# Nanobody substitutions against an MJ1316 domain protein

Target, MJ1316 RNA cyclic group end recognition domain-containing protein from Pontiella: METIQQLLNRIRWDENFGRGDFTVGIYDRVKDAVEFQPLENLKQENGNHFSFTVCMEGEIVTIPFHRIRAVRKNGETIWQR

Starting nanobody, numbered sequentially along the chain: QVQLVESGGGLVQAGDSLRLSCAASGRSISDFDMAWFRQAPGKEREFVAAIDSSGSLTYYADSVRGRFTISKDNAKNTVNLRMNSLKSEDTAIYYCAALDASKNRWGISESDLDYWGQGTQVTVSS

Modelled complex:
């Protein structure tokens, strides 16, 4: 099974596969639930393979990659853990 | 100002190996996602391979996967493409390109790339 980082790298560089609406399901420990965000809201800093940032409700939050639980393309789950 | 200069192209026989280099100046290659594209006569330029800013994540077009290897040499500030088992369909001008890694781009097309080299010719004869 493809790692989350390999999948995101494929979405970035494969123009045909990367075309579409992608959402990323992130585990929220306070709600004990997976919450989906548009992929565009995620930013990976140069060389940081452990965490990413996302703007949530006006705040920028740093989240470890292992909190990503699912990825959807056009509403269809294409990856989950 | 960033400049990219490709080298290592030439005329080779089918089945041979060849190593292309892309030397960057102006900024460190650690600032960029880097890619190779190629353009065969009469065809559109096409994606070949990419490597992220850290040098650890790579991606390859299906036509070259398993034969080509992209890598970075931070000490020389170069990106390399080792091409094994070359075929006549690999004949093309090979271009190095860079995208500032701070940009948050998905589904990258060639129009998204910030910097391009001049290209180096690879010709594979049978």
């Amino acid at each position: 099974m493809e790692t989350i980082q390999q999948l995101l790298n494929r979405i970035r560089w494969d123009e045909n596969f990367g075309r579409g609406d992608f959402t990323v399901g992130i585990y929220d420990r306070v709600k004990d639930a997976v919450e989906f965000q548009p992929l565009e809201n995620l930013k990976q800093e140069n060389g940081n393979h452990f965490s990413f940032t996302v703007c949530m409700e006006g705040e920028i939050v740093t989240i470890p990659f292992h909190r990503i639980r699912a990825v959807r393309k056009n509403g269809e789950t294409i990856w989950q853990r | 100002q960033v400049q990219l200069v490709e080298s290592g192209g030439g005329l080779v026989q089918a089945g041979d190996s060849l190593r292309l280099s892309c030397a960057a100046s102006g900024r460190s290659i650690s600032d960029f996602d880097m890619a190779w594209f190629r353009q065969a006569p009469g065809k559109e330029r096409e994606f070949v391979a990419a490597i992220d800013s850290s040098g650890s994540l790579t991606y390859y077009a299906d036509s070259v996967r398993g034969r080509f290897t992209i890598s970075k040499d931070n000490a020389k500030n170069t990106v390399n493409l080792r091409m094994n088992s070359l075929k006549s369909e690999d004949t093309a001008i090979y271009y190095c390109a860079a995208l500032d890694a701070s940009k948050n781009r998905w589904g990258i097309s060639e129009s998204d790339l910030d910097y391009w080299g001049q290209g180096t010719q690879v010709t594979v004869s049978s």

All structures and binding outcomes here are computed predictions, not measurements.

## Trial 1: p.Asp33Gly/p.Ala50Tyr

The predicted affinity conferred by p.Asp33Gly/p.Ala50Tyr trails far behind that of the parent sequence, the best design so far. Binder Asp33 (CDR1) and Ala50 (CDR2) both rest against target Trp13. The variant has no reliable pose, so lost packing and crowding by tyrosine are only possible explanations. The parent stays.

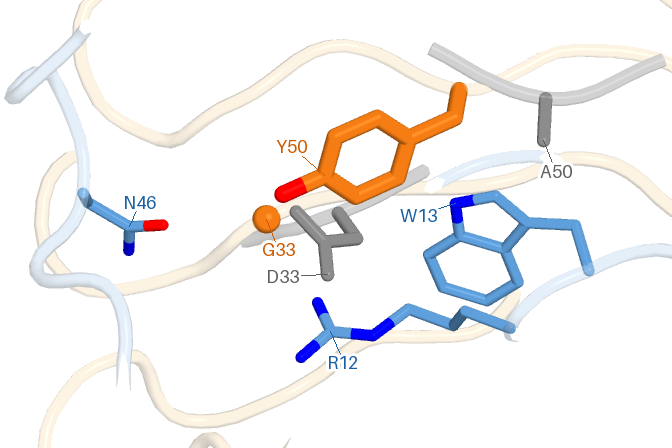
p.Asp33Gly/p.Ala50Tyr near target Arg12, Trp13 and Asn46, with old side chains gray, new ones orange and target residues blue. Here and below, any dashes link polar atoms that lie close in one sampled model; the text follows the consensus of the predictions, so the two can differ.

## Trial 2: p.Trp106Phe

The p.Trp106Phe variant's predicted affinity drops sharply. In the parent, CDR3 Trp106 lies against target Leu8, Ile11, Arg12 and Leu39. The smaller ring may fit poorly in this setting, but the variant cannot be placed with confidence and is dropped.

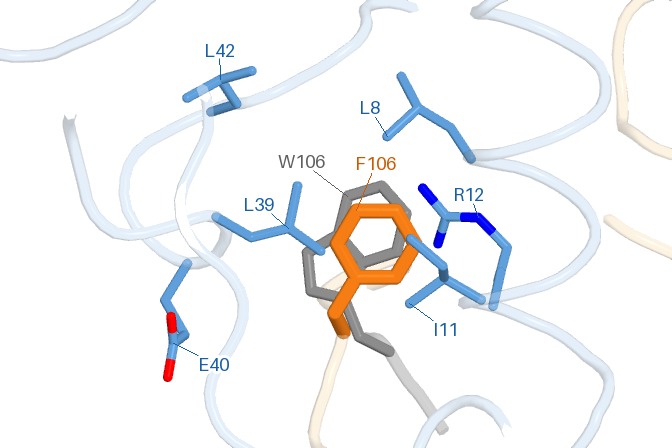
p.Trp106Phe overlaid on the parent pose, near target Leu8, Ile11, Arg12 and Leu39.

## Trial 3: p.Ala50Ile/p.Ser54Tyr

With p.Ala50Ile/p.Ser54Tyr in place, predicted binding falls steeply. Both substitutions enlarge small CDR2 residues: Ala50 touches target Trp13, and Ser54 hydrogen-bonds to target His49. Crowding is plausible, though no dependable pose shows it. Neither is kept.

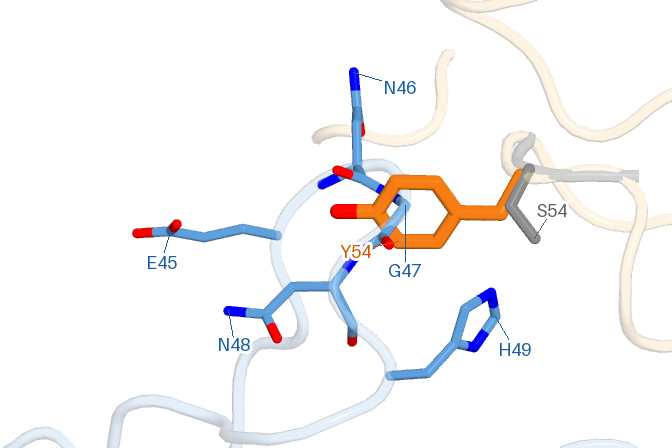
p.Ser54Tyr overlaid on the parent pose, near target Asn46 and His49.

## Trial 4: p.Ser54Lys/p.Ile108Leu

The modelled interaction of p.Ser54Lys/p.Ile108Leu loses much strength against the parent sequence, which stays. Lysine replaces the hydroxyl bonded to target His49. Leucine reshapes CDR3 Ile108, which contacts target Arg12 and Trp13 and pairs backbones with Arg12. The pose is too uncertain to implicate either.

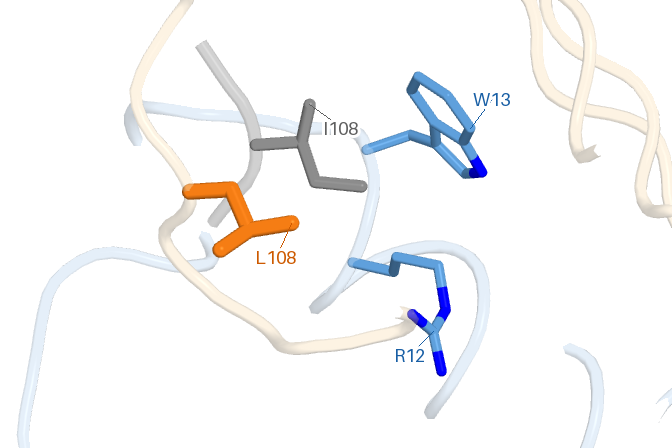
p.Ile108Leu overlaid on the parent pose, near target Arg12 and Trp13.

## Trial 5: p.Leu57Pro/p.Ser102Asp

If p.Leu57Pro/p.Ser102Asp is introduced, the predicted verdict is severe impairment. CDR2 Leu57 leans on target His49, while CDR3 Ser102 has no stable contact. Proline could distort CDR2, but no trustworthy pose emerges. The pair is discarded.

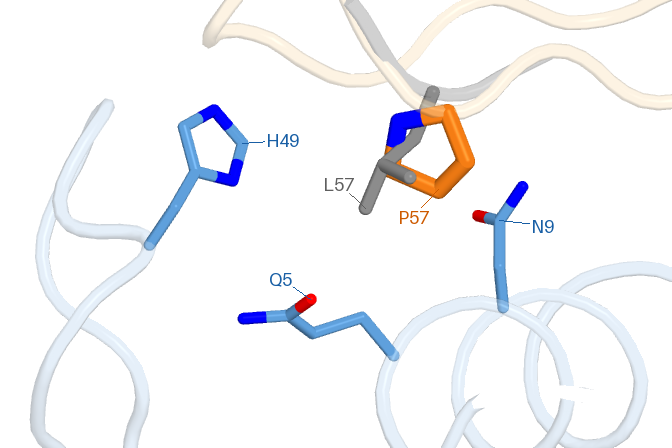
p.Leu57Pro overlaid on the parent pose, near target Gln5, Asn9 and His49.

## Trial 6: p.Asp31Tyr/p.Trp106Leu

The computed affinity conferred by p.Asp31Tyr/p.Trp106Leu lies far below the parent's. CDR1 Asp31 has no lasting contact to lose, whereas Trp106 covers a largely hydrophobic target patch. Leucine may be too small there, although the variant's placement is unresolved. The parent stays.

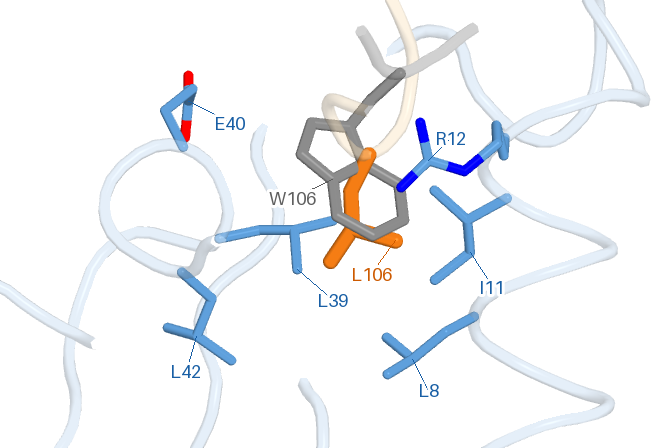
p.Trp106Leu overlaid on the parent pose, near target Leu8, Ile11, Arg12 and Leu39.

## Trial 7: p.Gly107Gln

The p.Gly107Gln variant's predicted affinity increases. CDR3 Gly107 makes backbone hydrogen bonds with target Ile11 and Arg12. Glutamine instead bonds to the backbone of target Gly18 and Gly20 and rests on Phe22, so its long, amide-tipped side chain probably supplies a new anchor.

Nearby, binder Trp106 gains bonds to the target backbone at Arg12 and Leu42, and binder Asn104 at Gln44. This variant becomes the parent sequence.

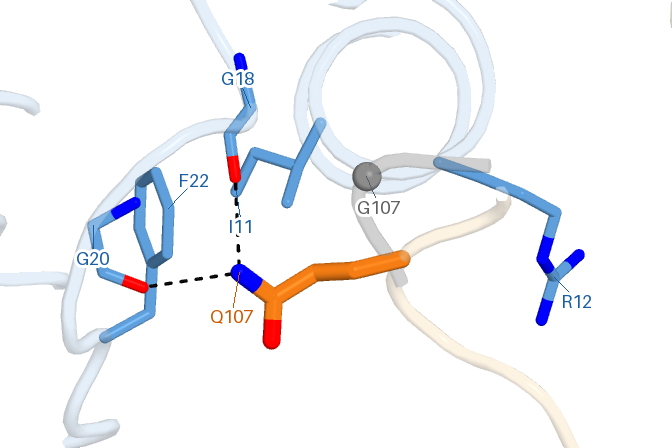
p.Gly107Gln with target Ile11, Arg12, Gly18, Gly20 and Phe22.

## Trial 8: p.Ser56Asn/p.Thr58Asn

With p.Ser56Asn/p.Thr58Asn in place, predicted binding falls. CDR2 Ser56 hydrogen-bonds to target His49, which Asn56 only grazes. Position 58 keeps its backbone bond to target Asn9. The lost serine bond is the likelier cause, though it is not tested alone. Neither substitution is kept.

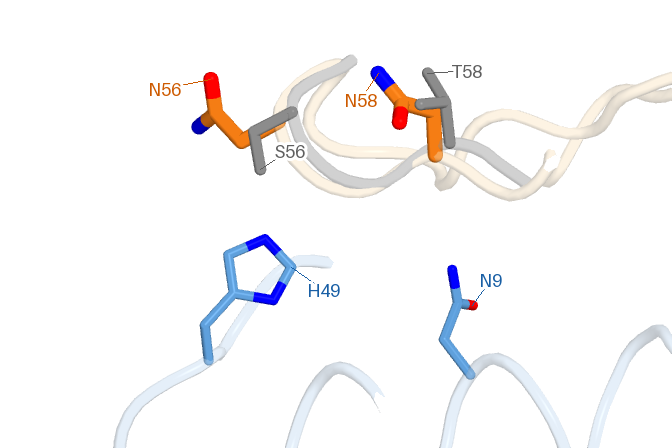
p.Ser56Asn/p.Thr58Asn with target Asn9 and His49.

## Trial 9: p.Asn104Met/p.Gln107Gly

The modelled interaction of p.Asn104Met/p.Gln107Gly is far weaker than the parent's. Methionine lies against target Lys43 and Gln44 but lacks Asn104's bonds to the Leu42 and Gln44 backbone. Gly107 returns to target Ile11 and Arg12, giving up the glutamine anchor, and binder Trp106 loses contacts too. Both losses of polar side chains probably matter. The parent stays.

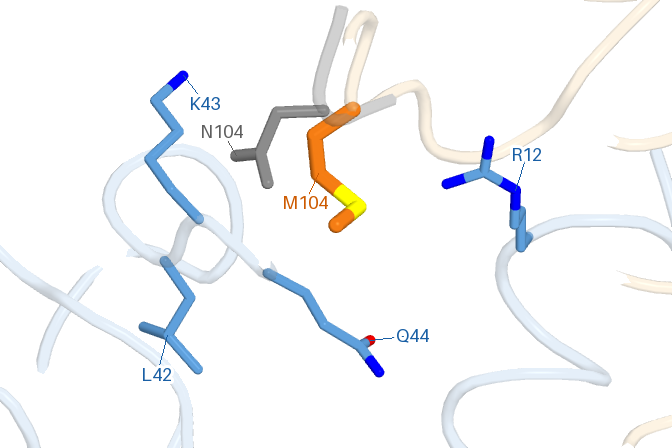
p.Asn104Met with target Arg12, Leu42, Lys43 and Gln44.

## Trial 10: p.Ser56His/p.Leu57Thr

If p.Ser56His/p.Leu57Thr is introduced, the predicted verdict is impairment. Serine's bond and leucine's packing against target His49 both dwindle to glancing contact. Binder Asp52, Thr58 and Tyr59 also lose hydrogen bonds to target His49, Asn9 and Asp14, respectively, suggesting that CDR2 loosens as a whole. The pair is dropped.

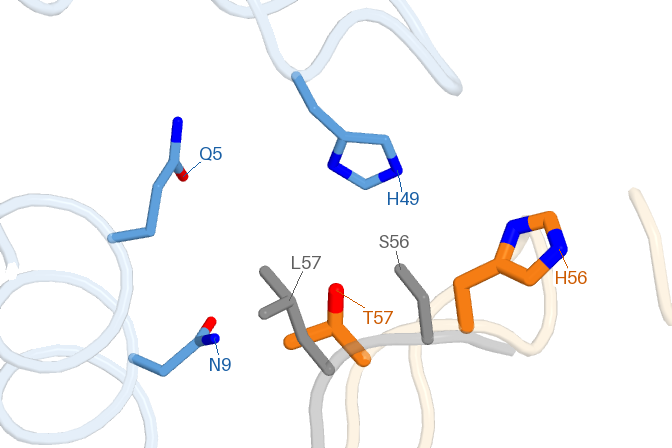
p.Ser56His/p.Leu57Thr with target Gln5, Asn9 and His49.

## Trial 11: p.Asn104Arg

The predicted affinity conferred by p.Asn104Arg trails that of the parent sequence, which stays. Arginine gives up the bonds to the target's Leu42 and Gln44 backbone, bonds to Asn46 instead, and lies against the like-charged Arg12. In this setting, the new contacts apparently do not make up for the old ones.

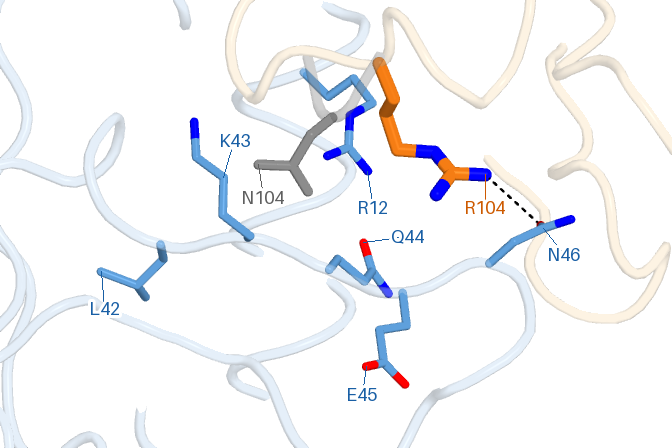
p.Asn104Arg with target Arg12, Leu42, Gln44 and Asn46.

## Trial 12: p.Leu99Val/p.Trp106Leu

The p.Leu99Val/p.Trp106Leu variant's predicted affinity decreases greatly. CDR3 Leu99 has no steady contact, and valine only brushes target Arg12 and Trp13. Leu106 keeps target Leu39, Leu42, Gln44 and Phe65 but misses Leu8 and Arg12, suggesting an underfilled pocket. CDR2 also loses hydrogen bonds. Despite a new salt bridge from binder Arg45 to target Glu15, the pair is discarded.

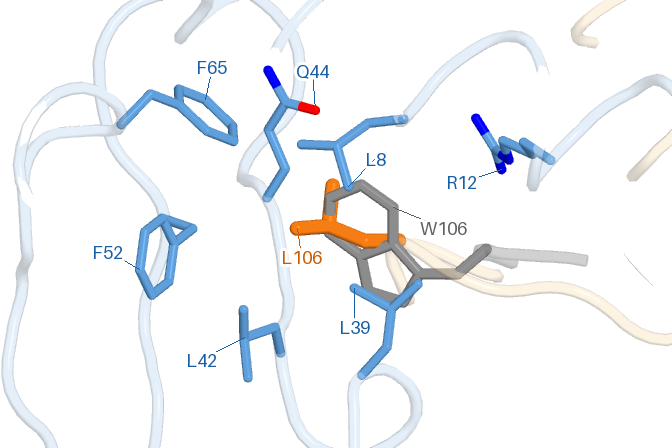
p.Trp106Leu with target Leu8, Arg12, Leu39, Leu42 and Phe65.

## Trial 13: p.Asp33Ile

With p.Asp33Ile in place, predicted binding falls sharply. Isoleucine touches target Trp13 just as aspartate does, so the local contact does not explain the drop. Elsewhere, binder Ser30 loses its bond to target Asn46, and binder Asn104 lets go of target Leu42 and Lys43, hinting at a wider shift. Asp33 stays.

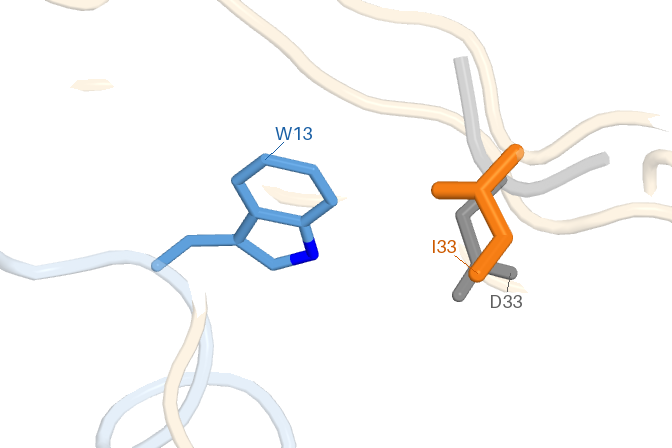
p.Asp33Ile with target Trp13.

## Trial 14: p.Tyr59Phe

The modelled interaction of p.Tyr59Phe loses much of the parent's strength. The CDR2 ring still meets target Arg10 and Trp13 and adds Asn9, but without the hydroxyl, the bond to target Asp14 disappears. Binder Ser30, Thr58 and Asn104 lose bonds too, so the hydroxyl may help position the whole nanobody. Tyr59 stays.

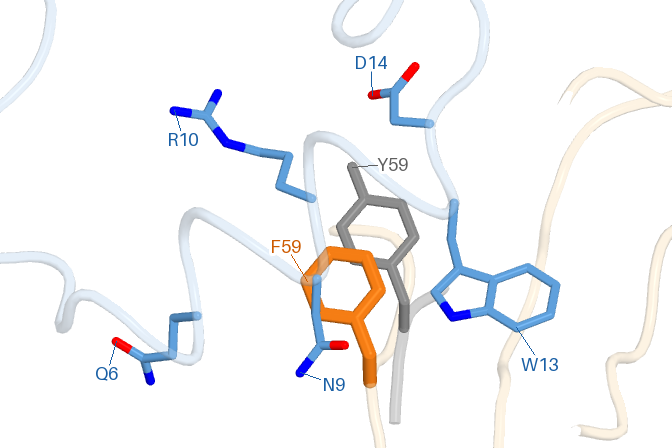
p.Tyr59Phe with target Asn9, Arg10, Trp13 and Asp14.

## Trial 15: p.Lys103Glu/p.Trp106Phe

If p.Lys103Glu/p.Trp106Phe is introduced, the predicted verdict is improvement. Phe106 gives up tryptophan's bonds to target Arg12 and Leu42 but nestles among Leu8, Leu39, Leu42, Gln44 and Phe65, adding Lys43 and Phe52. CDR3 Lys103 has no stable contact, and glutamate only skims target Arg12 and Gln44, though its charge may suit the basic surroundings.

Phe106 alone fares badly in trial 2, so its value seems to depend on binder Gln107, Glu103 or both. This variant becomes the parent sequence.

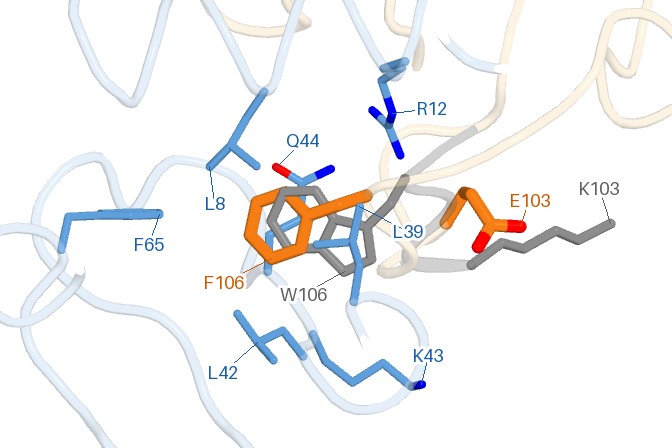
p.Lys103Glu/p.Trp106Phe with target Leu8, Arg12, Leu39, Leu42, Lys43 and Phe65.

## Trial 16: p.Leu99Ile/p.Asn104Arg

The predicted affinity conferred by p.Leu99Ile/p.Asn104Arg exceeds the parent's. Leu99 now rests on target Trp13, which isoleucine only grazes. Arg104 keeps asparagine's backbone pairing with target Gln44 and adds a side-chain bond to it, despite lying close to Arg12. Binder Phe47 gains contact with target Glu15, and binder Ser30 regains its bond to target Asn46.

Unlike in trial 11, arginine holds on to Gln44, and binder Glu103 may offset its charge. Neither substitution can be credited alone, and both enter the parent sequence.

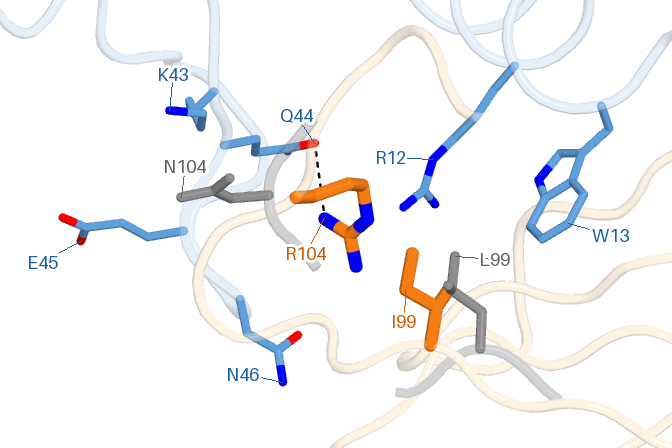
p.Leu99Ile/p.Asn104Arg with target Arg12, Trp13, Lys43 and Gln44.

## Trial 17: p.Phe106Leu/p.Gln107Arg

The p.Phe106Leu/p.Gln107Arg variant's predicted affinity decreases steeply. Arg107 preserves glutamine's contacts with target Gly18, Gly20 and Phe22 and adds a salt bridge to Glu40. Leu106, however, stays by target Leu42, Lys43 and Gln44 while losing Leu8, Leu39, Phe52 and Phe65. The vacated pocket is the likelier cause, although arginine is not tested alone. The parent stays.

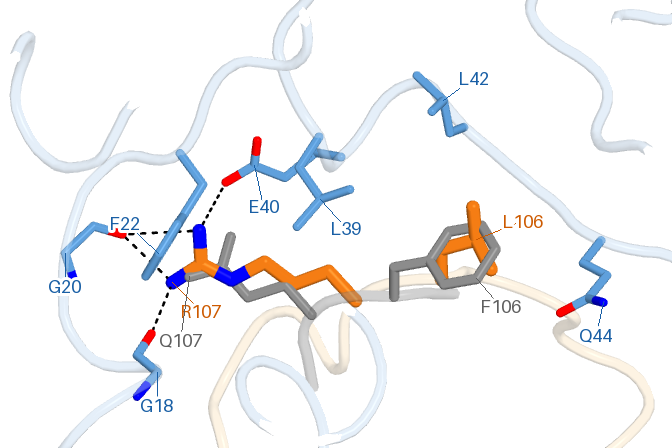
p.Phe106Leu/p.Gln107Arg with target Gly18, Gly20, Phe22, Leu39, Glu40 and Leu42.

## Final design

The best design, from trial 16, carries p.Leu99Ile/p.Lys103Glu/p.Asn104Arg/p.Trp106Phe/p.Gly107Gln. It is predicted to bind far better than the starting nanobody, with a confidently modelled interface.

Final sequence: QVQLVESGGGLVQAGDSLRLSCAASGRSISDFDMAWFRQAPGKEREFVAAIDSSGSLTYYADSVRGRFTISKDNAKNTVNLRMNSLKSEDTAIYYCAAIDASERRFQISESDLDYWGQGTQVTVSS

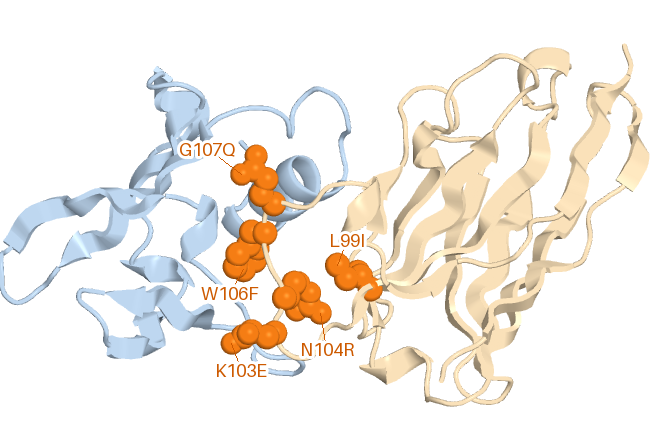
The final complex, with the target pale blue, the binder pale orange and side chains that differ from the start as orange spheres.

## What this target wants from a binder

In CDR3, the predictions favor an aromatic residue at 106 to fill the pocket lined by target Leu8, Leu39, Phe52 and Phe65, and glutamine at 107 to reach the target's Gly18 and Gly20 backbone. Position 104 suits a polar residue that holds target Gln44. Phe106 and Arg104 each help only in combination with other substitutions.

Around target Trp13, the predictions favor keeping a small Ala50, Ile108, and Asp33, which forms a salt bridge with target Arg12 in the final model. Binder Tyr59 needs its hydroxyl for target Asp14.

Leucine at 106, isoleucine at 33 and phenylalanine at 59 are best avoided. Every variant that enlarges binder Ala50, Ser54 or Ser56, or replaces Leu57, also has weaker predicted binding, though these are only tested in pairs.